Engineer: The target is an anti-sigma factor antagonist from Amycolatopsis, possibly just one domain of it, and the binder is a 77-residue minibinder.

Target sequence: MTGDGMGPPPGPAQEQLLTLTVDEHDDAVVLTLTGEVDGLTAARLRDAVTWALAELDGRVLVLDLTAVGFLGAPGLRLLFDTAALAAMVPGYRTLRVVVDRNRPVPGPLEITGLDKVLALYHEVSDALAG

Starting binder: SLTRREKVEEVAKRYGVDPDELERKVRELLEEYLPGEDIEELLDMAFEFFFKEGNEEIISLFIALNFYDYYYFYFFQ

Modelled complex:
């Protein structure tokens, strides 16, 4: 993945473990993740989030995790870091996270307490509406 | 009106951590994700947020993840 708004096709097998797509809206940048976030792929997610934060230009960042099958500790730490950043600098960044309550990702968020500090939504349309 | 350093020291005292390490960890987070921004302005905003009441949950989790290794084991085990 490249996070430049129009990424190249997926590359080698490692990149296919986590696929990231970017959709830009008038009021939001939506990063859609498919696959697994673990120690092998978390750096790609961090690079994409860092890119998106630089490109927001007053828009919100929406992380769509509905197609994520596994969210490991490095991904949980990254979500926390991004939420903490958004809270510290509220005039610069807003983070919204979309999860499917019928898939695995809500479990780790509840166990770690991240569900209490993240702005969680169940559909991208709800996250876009605020 | 308190200076940033006064806020850092008060927050560090509140959570029982070293103020120099607290400021450094916040700076590192901001620099990692917001390179090219005015870091001093970001630090002023961050410590205003940390100093004010109302967000103890996220602040306590920040402290635990960055200063207490046993929370790191619990969180990532």
């Amino acid at each position: 993945m490249t996070g430049d708004g129009m990424g190249p096709p997926p590359g080698p097998a490692q990149e296919q473990l986590l696929t990231l797509t970017v959709d830009e809206h008038d009021d939001a940048v939506v990063l859609t993740l498919t696959g697994e976030v673990d120690g092998l792929t978390a750096a790609r997610l961090r690079d994409a989030v860092t890119w998106a934060l630089a490109e927001l230009d007053g828009r919100v960042l929406v992380l769509d995790l509905t197609a994520v099958g596994f969210l490991g500790a490095p991904g949980l730490r990254l979500l926390f870091d991004t939420a903490a950043l958004a809270a510290m600098v509220p005039g610069y960044r807003t983070l919204r996270v979309v999860v499917d309550r019928n898939r695995p990702v809500p479990g780790p968020l509840e166990i770690t307490g991240l569900d209490k500090v993240l702005a969680l939504y169940h559909e991208v349309s709800d996250a876009l509406a605020g | 009106s308190l200076t940033r350093r006064e806020k850092v020291e008060e927050v560090a005292k509140r959570y029982g951590v070293d103020p120099d390490e607290l400021e450094r960890k916040v700076r590192e987070l901001l620099e990692e994700y917001l390179p090219g921004e005015d870091i001093e302005e970001l630090l002023d905003m961050a410590f205003e947020f940390f100093f004010k009441e109302g967000n103890e949950e996220i602040i306590s989790l920040f402290i635990a993840l960055n200063f207490y290794d046993y929370y790191y084991f619990y969180f990532f085990q």

Where does the binder sit?

Analyst: On a largely helical surface, where the target's Phe80, Leu85 and Met88 offer hydrophobic contacts near its charged Arg46, Arg77 and Asp81. All structures and outcomes here are computed, and none of these binders has been made or tested.

Engineer: Take L30D+L65W. Binder Leu30, in helix 2, grazes target Leu85 and Val89; Leu65, in helix 4, rests on target Arg77 and Phe80.

Analyst: This candidate scores far below the starting design, which remains the parent. No reliable pose emerges. Charge beside hydrophobic residues or an oversized ring could be responsible.

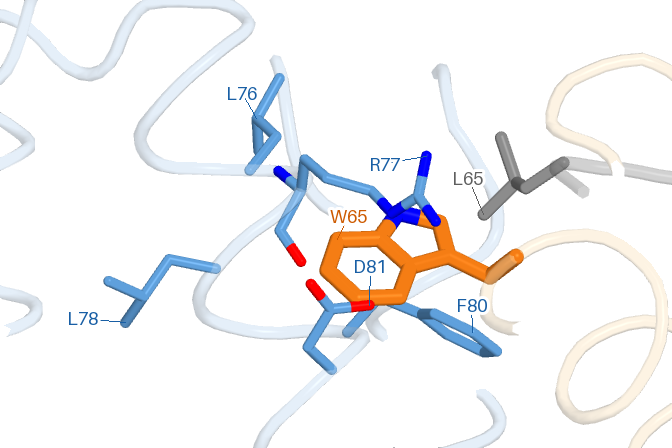
L65W overlaid on the parent's pose near target Arg77 and Phe80, with the old side chain gray, the new one orange and target residues blue. In every panel, a dashed line is a polar contact in that particular model; the text counts only contacts that most of the models share.

Engineer: What about P35E+F50M? The binder's loop residue Pro35 brushes target Thr50, and Phe50, in helix 3, meets target Met88.

Analyst: The pair is predicted to impair binding. Glu35 finds no lasting partner, and although Met50 still reaches Met88, binder Leu29 loses it. Both new residues are more flexible, which may loosen the fit.

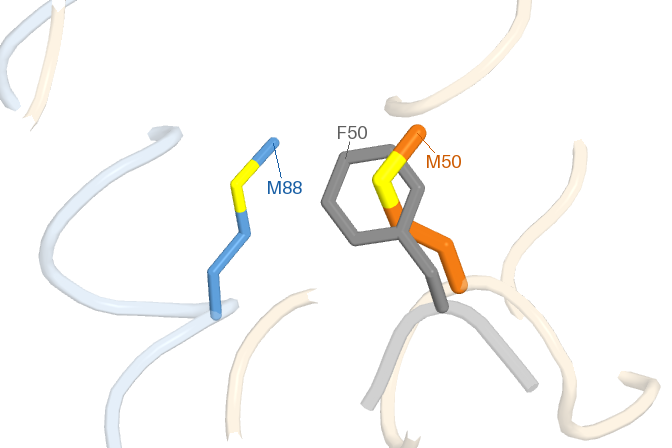
F50M beside target Met88.

Engineer: And M45E+E57K+L65F? Besides Leu65, this changes binder Met45, lying against target Val89, and Glu57, skimming target Lys116 and Val117.

Analyst: It scores level with the parent, which stays. Glu45 makes little contact, Lys57 leans on Lys116 and Val117, and Phe65 adds a backbone hydrogen bond to target Arg77. Gains and losses may cancel.

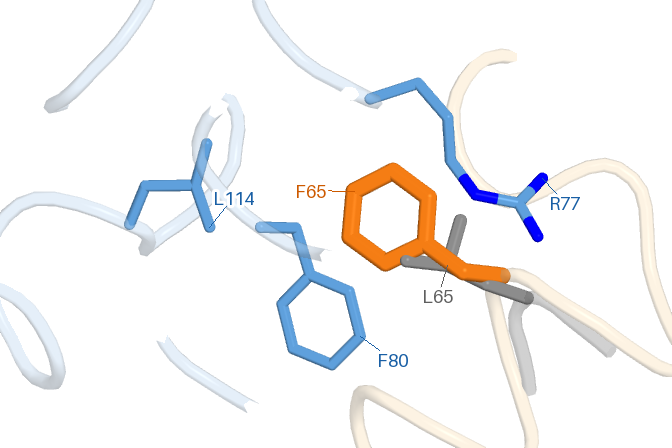
L65F with target Arg77, Phe80 and Leu114.

Engineer: V26W enlarges a helix 2 residue at the edge of target Met88. What happens?

Analyst: It scores below the parent. Trp26 covers target Ala84 and Met88, but binder Leu29 and Phe62 lose Met88, and Met45 loses target Val89. The ring probably crowds out existing packing.

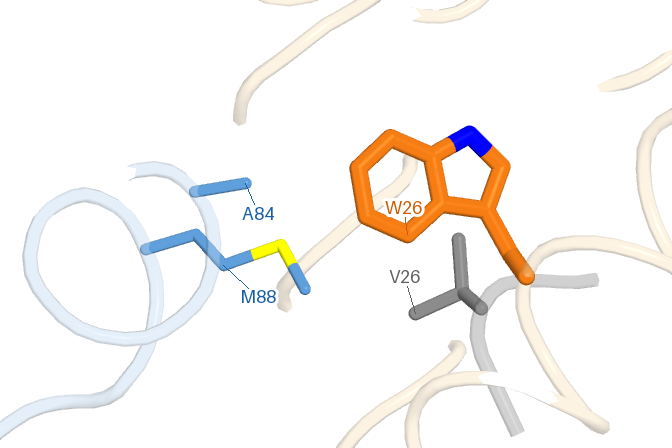
V26W with target Ala84 and Met88.

Engineer: How does L29Y+E57L+L65F fare? Binder Leu29 touches target Asp81 and Met88, and the other two positions are as before.

Analyst: Predicted binding is greatly impaired, and the pose is uncertain. Phe65 was tolerated earlier, so suspicion falls on the bulky Tyr29, on Leu57, or on the combination.

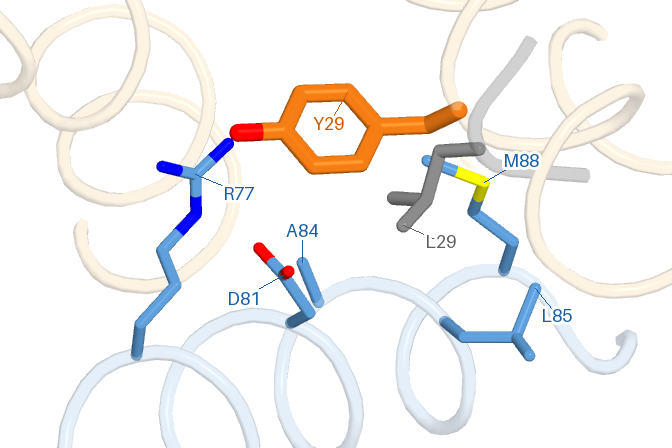
L29Y near target Asp81, Leu85 and Met88.

Engineer: Now M45F+L65F+F75L. Binder Met45 contacts target Val89, Leu65 contacts Arg77 and Phe80, and Phe75, in helix 5, has no consistent partner.

Analyst: This scores above the parent and replaces it. Phe45 lies on target Pro90, Phe65 adds target Leu114 and the backbone bond to Arg77, and Leu75 stays clear. Aromatic packing may help, but no single change can take the credit.

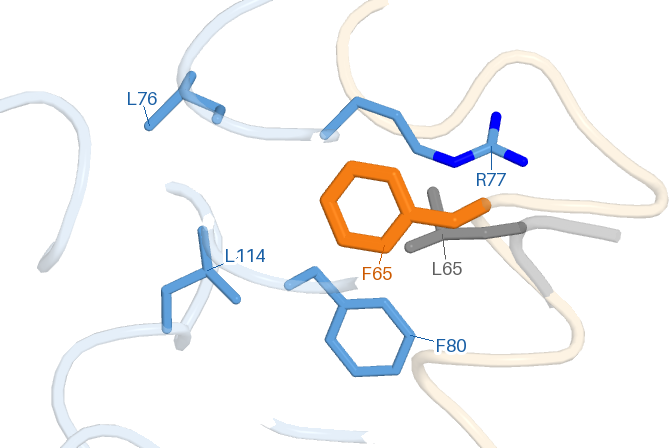
L65F among target Arg77, Phe80 and Leu114.

Engineer: In that parent, binder Glu57 sits against target Lys116. What does E57P do?

Analyst: It is predicted to impair binding severely. Pro57 only brushes target Val117. Proline removes a charge complementary to Lys116 and may distort helix 4, which carries several interface residues.

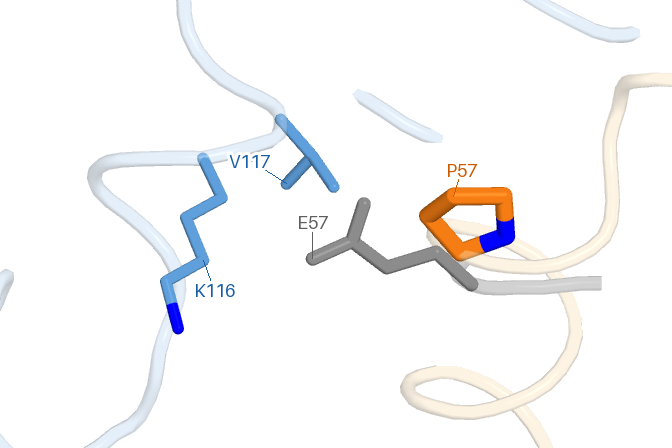
E57P near target Lys116 and Val117.

Engineer: Consider E37F+N66E+Y70N. The binder's loop residue Glu37 has no regular contact, Asn66 hydrogen-bonds to target Arg77, and Tyr70 rests on target Thr112 and bonds to its backbone.

Analyst: The candidate scores far below the parent. Phe37 reaches target Tyr92, and Glu66 forms a salt bridge with Arg77 but approaches the target's acidic Asp81. Asn70 lets go of Thr112. That loss and the repulsion plausibly outweigh the gains.

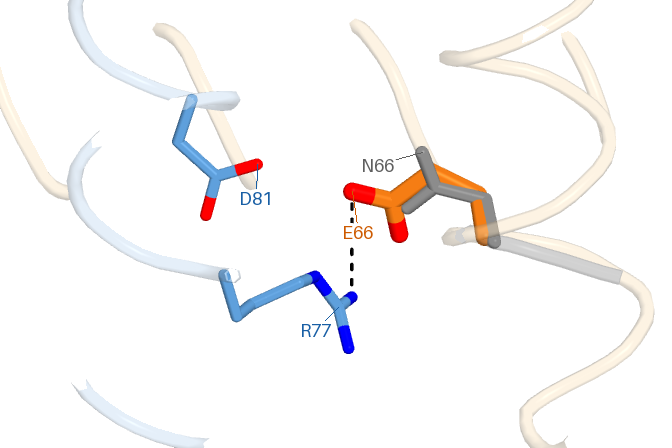
N66E with target Arg77 and Asp81.

Engineer: What about E37R, at that same unengaged loop position?

Analyst: It is predicted to improve binding and is carried forward. Arg37 only skims target Val89 and Tyr92, but binder Tyr33 gains target Val49 and Leu53, and binder Leu34 trades Val89 for Leu53. The benefit may come indirectly, through a better-seated loop.

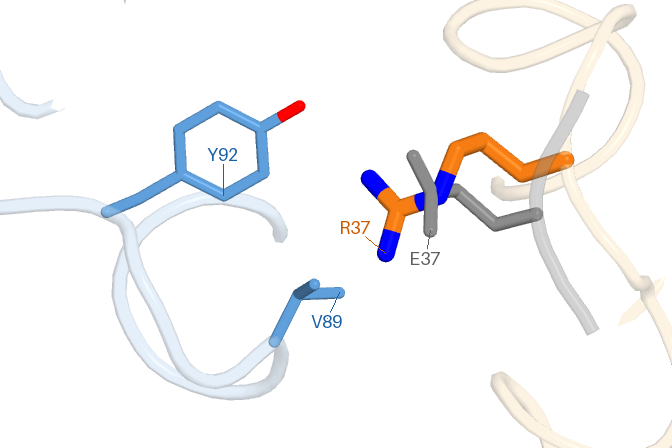
E37R near target Val89 and Tyr92.

Engineer: F45V shrinks the binder residue lying on target Pro90. How does it score?

Analyst: Below the parent. Val45 still meets Pro90, while binder Pro35 loses target Thr50 and binder Tyr74 loses target Leu76. A broad ring probably supports the overall fit better than a short, branched side chain.

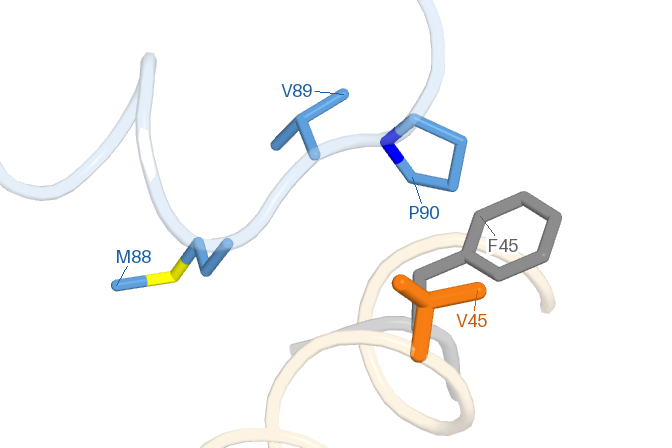
F45V near target Met88, Val89 and Pro90.

Engineer: And Y70V, where the binder's tyrosine packs and hydrogen-bonds at target Thr112?

Analyst: Predicted binding is impaired. Val70 loses both interactions, though binder Leu75 picks up target Leu76 and Thr112. Like asparagine, valine seems too short to do the tyrosine's job.

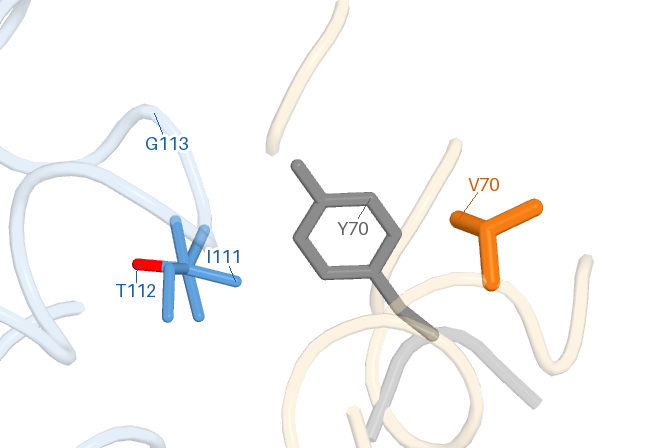
Y70V near target Ile111, Thr112 and Gly113.

Engineer: Binder Leu34, in the loop, nestles against target Leu53, Leu85 and Tyr92. What comes of L34K?

Analyst: It scores below the parent. Lys34 keeps only Tyr92, and neighbouring Tyr33 loses target Val49 and Leu53. A charged side chain likely suits this hydrophobic patch poorly.

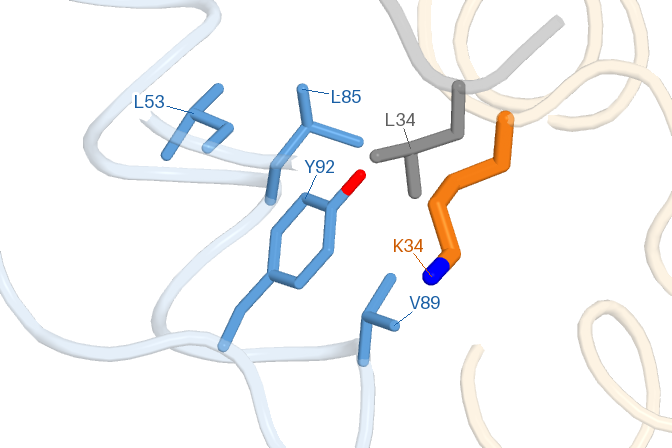
L34K with target Leu53, Leu85 and Tyr92.

Engineer: What of Y71V? Binder Tyr71, in helix 5, touches target Ala73.

Analyst: The two score about the same, so the parent stays. Val71 still reaches Ala73, suggesting that this contact needs neither ring nor hydroxyl.

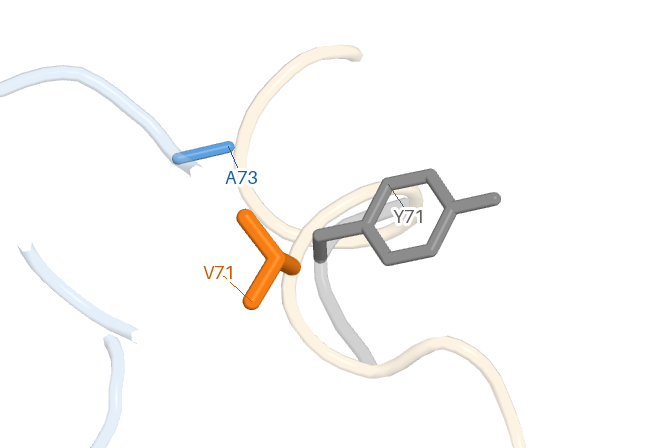
Y71V beside target Ala73.

Engineer: Take L29M+F65L. Binder Leu29 now contacts just target Asp81, while Phe65 covers target Arg77, Phe80 and Leu114.

Analyst: The pair is predicted to improve binding and becomes the parent. Met29 spans target Asp81, Leu85 and Met88, and binder Tyr33 gains a hydrogen bond to Asp81. The restored Leu65 gives up Leu114. Methionine's flexible reach may explain the gain, though the changes cannot be separated.

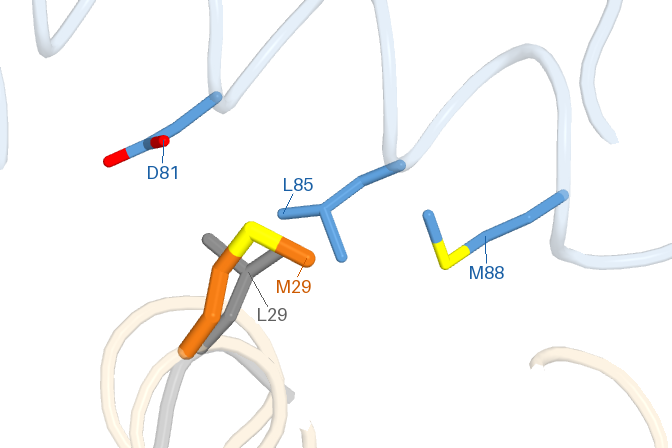
L29M with target Asp81, Leu85 and Met88.

Engineer: How about F49I+L61M? Binder Phe49 lies across target Ala87 and Met88, and Leu61 across target Phe80 and Val117.

Analyst: That candidate scores below the parent. Ile49 loses Ala87, and Met61 exchanges Val117 for target Gly113. Either could leave the hydrophobic surface less well covered.

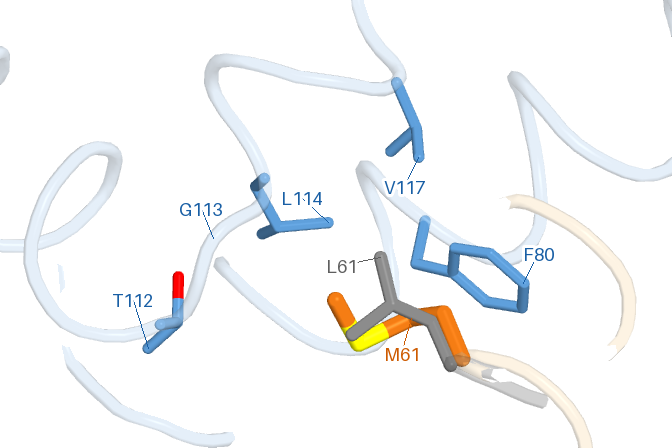
L61M near target Phe80, Gly113 and Val117.

Engineer: Binder Glu32, in helix 2, forms a salt bridge with target Arg46. What does E32R do?

Analyst: The charge reversal is predicted to impair binding. Arg32 hardly reaches target Arg46 or Asp81, and nearby packing thins out. The likely cause is replacing an attractive pair with like charges.

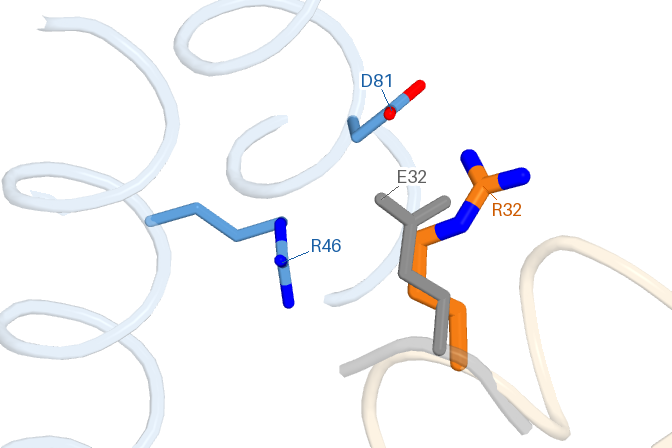
E32R near target Arg46 and Asp81.

Engineer: Which design is best overall?

Analyst: The one carrying L29M+E37R+M45F+F75L, with position 65 back at leucine. It scores far above the start, and its predicted interface is confident.

Final binder: SLTRREKVEEVAKRYGVDPDELERKVREMLEEYLPGRDIEELLDFAFEFFFKEGNEEIISLFIALNFYDYYYFYLFQ

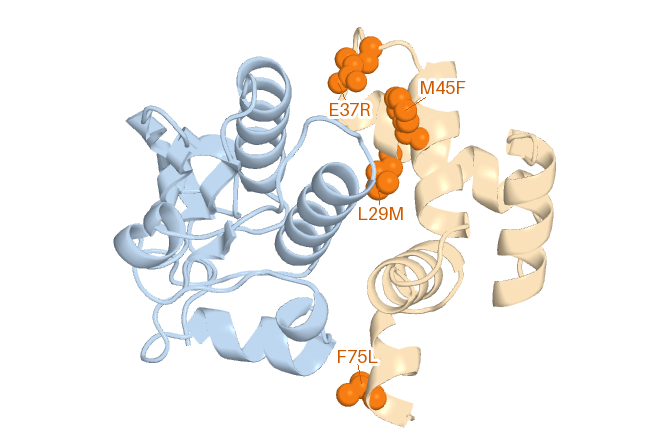
The final complex, with the target pale blue, the binder pale orange and side chains that differ from the start as orange spheres.

Engineer: So what does this target want?

Analyst: The predictions favor a broad, well-fitted hydrophobic face. Binder Met29, Phe49 and Phe50 surround target Met88, while Ile58, Leu61, Phe62 and Leu65 cover target Phe80. Binder Tyr33 and Leu34 meet target Leu53, and position 45 prefers phenylalanine to valine at target Pro90.

Among polar residues, they favor binder Glu32 opposite target Arg46, Tyr70 at target Thr112, and arginine over glutamate at 37. The best design also keeps neutral Asn66 at target Arg77, whereas binder position 71 tolerates a smaller residue.

They disfavor proline at binder position 57, tryptophan at 26, lysine at 34, arginine at 32 and short side chains at 70. Acids at 30 and 66 and large rings at 29 and 65 are harder to judge, since they appear only alongside other changes.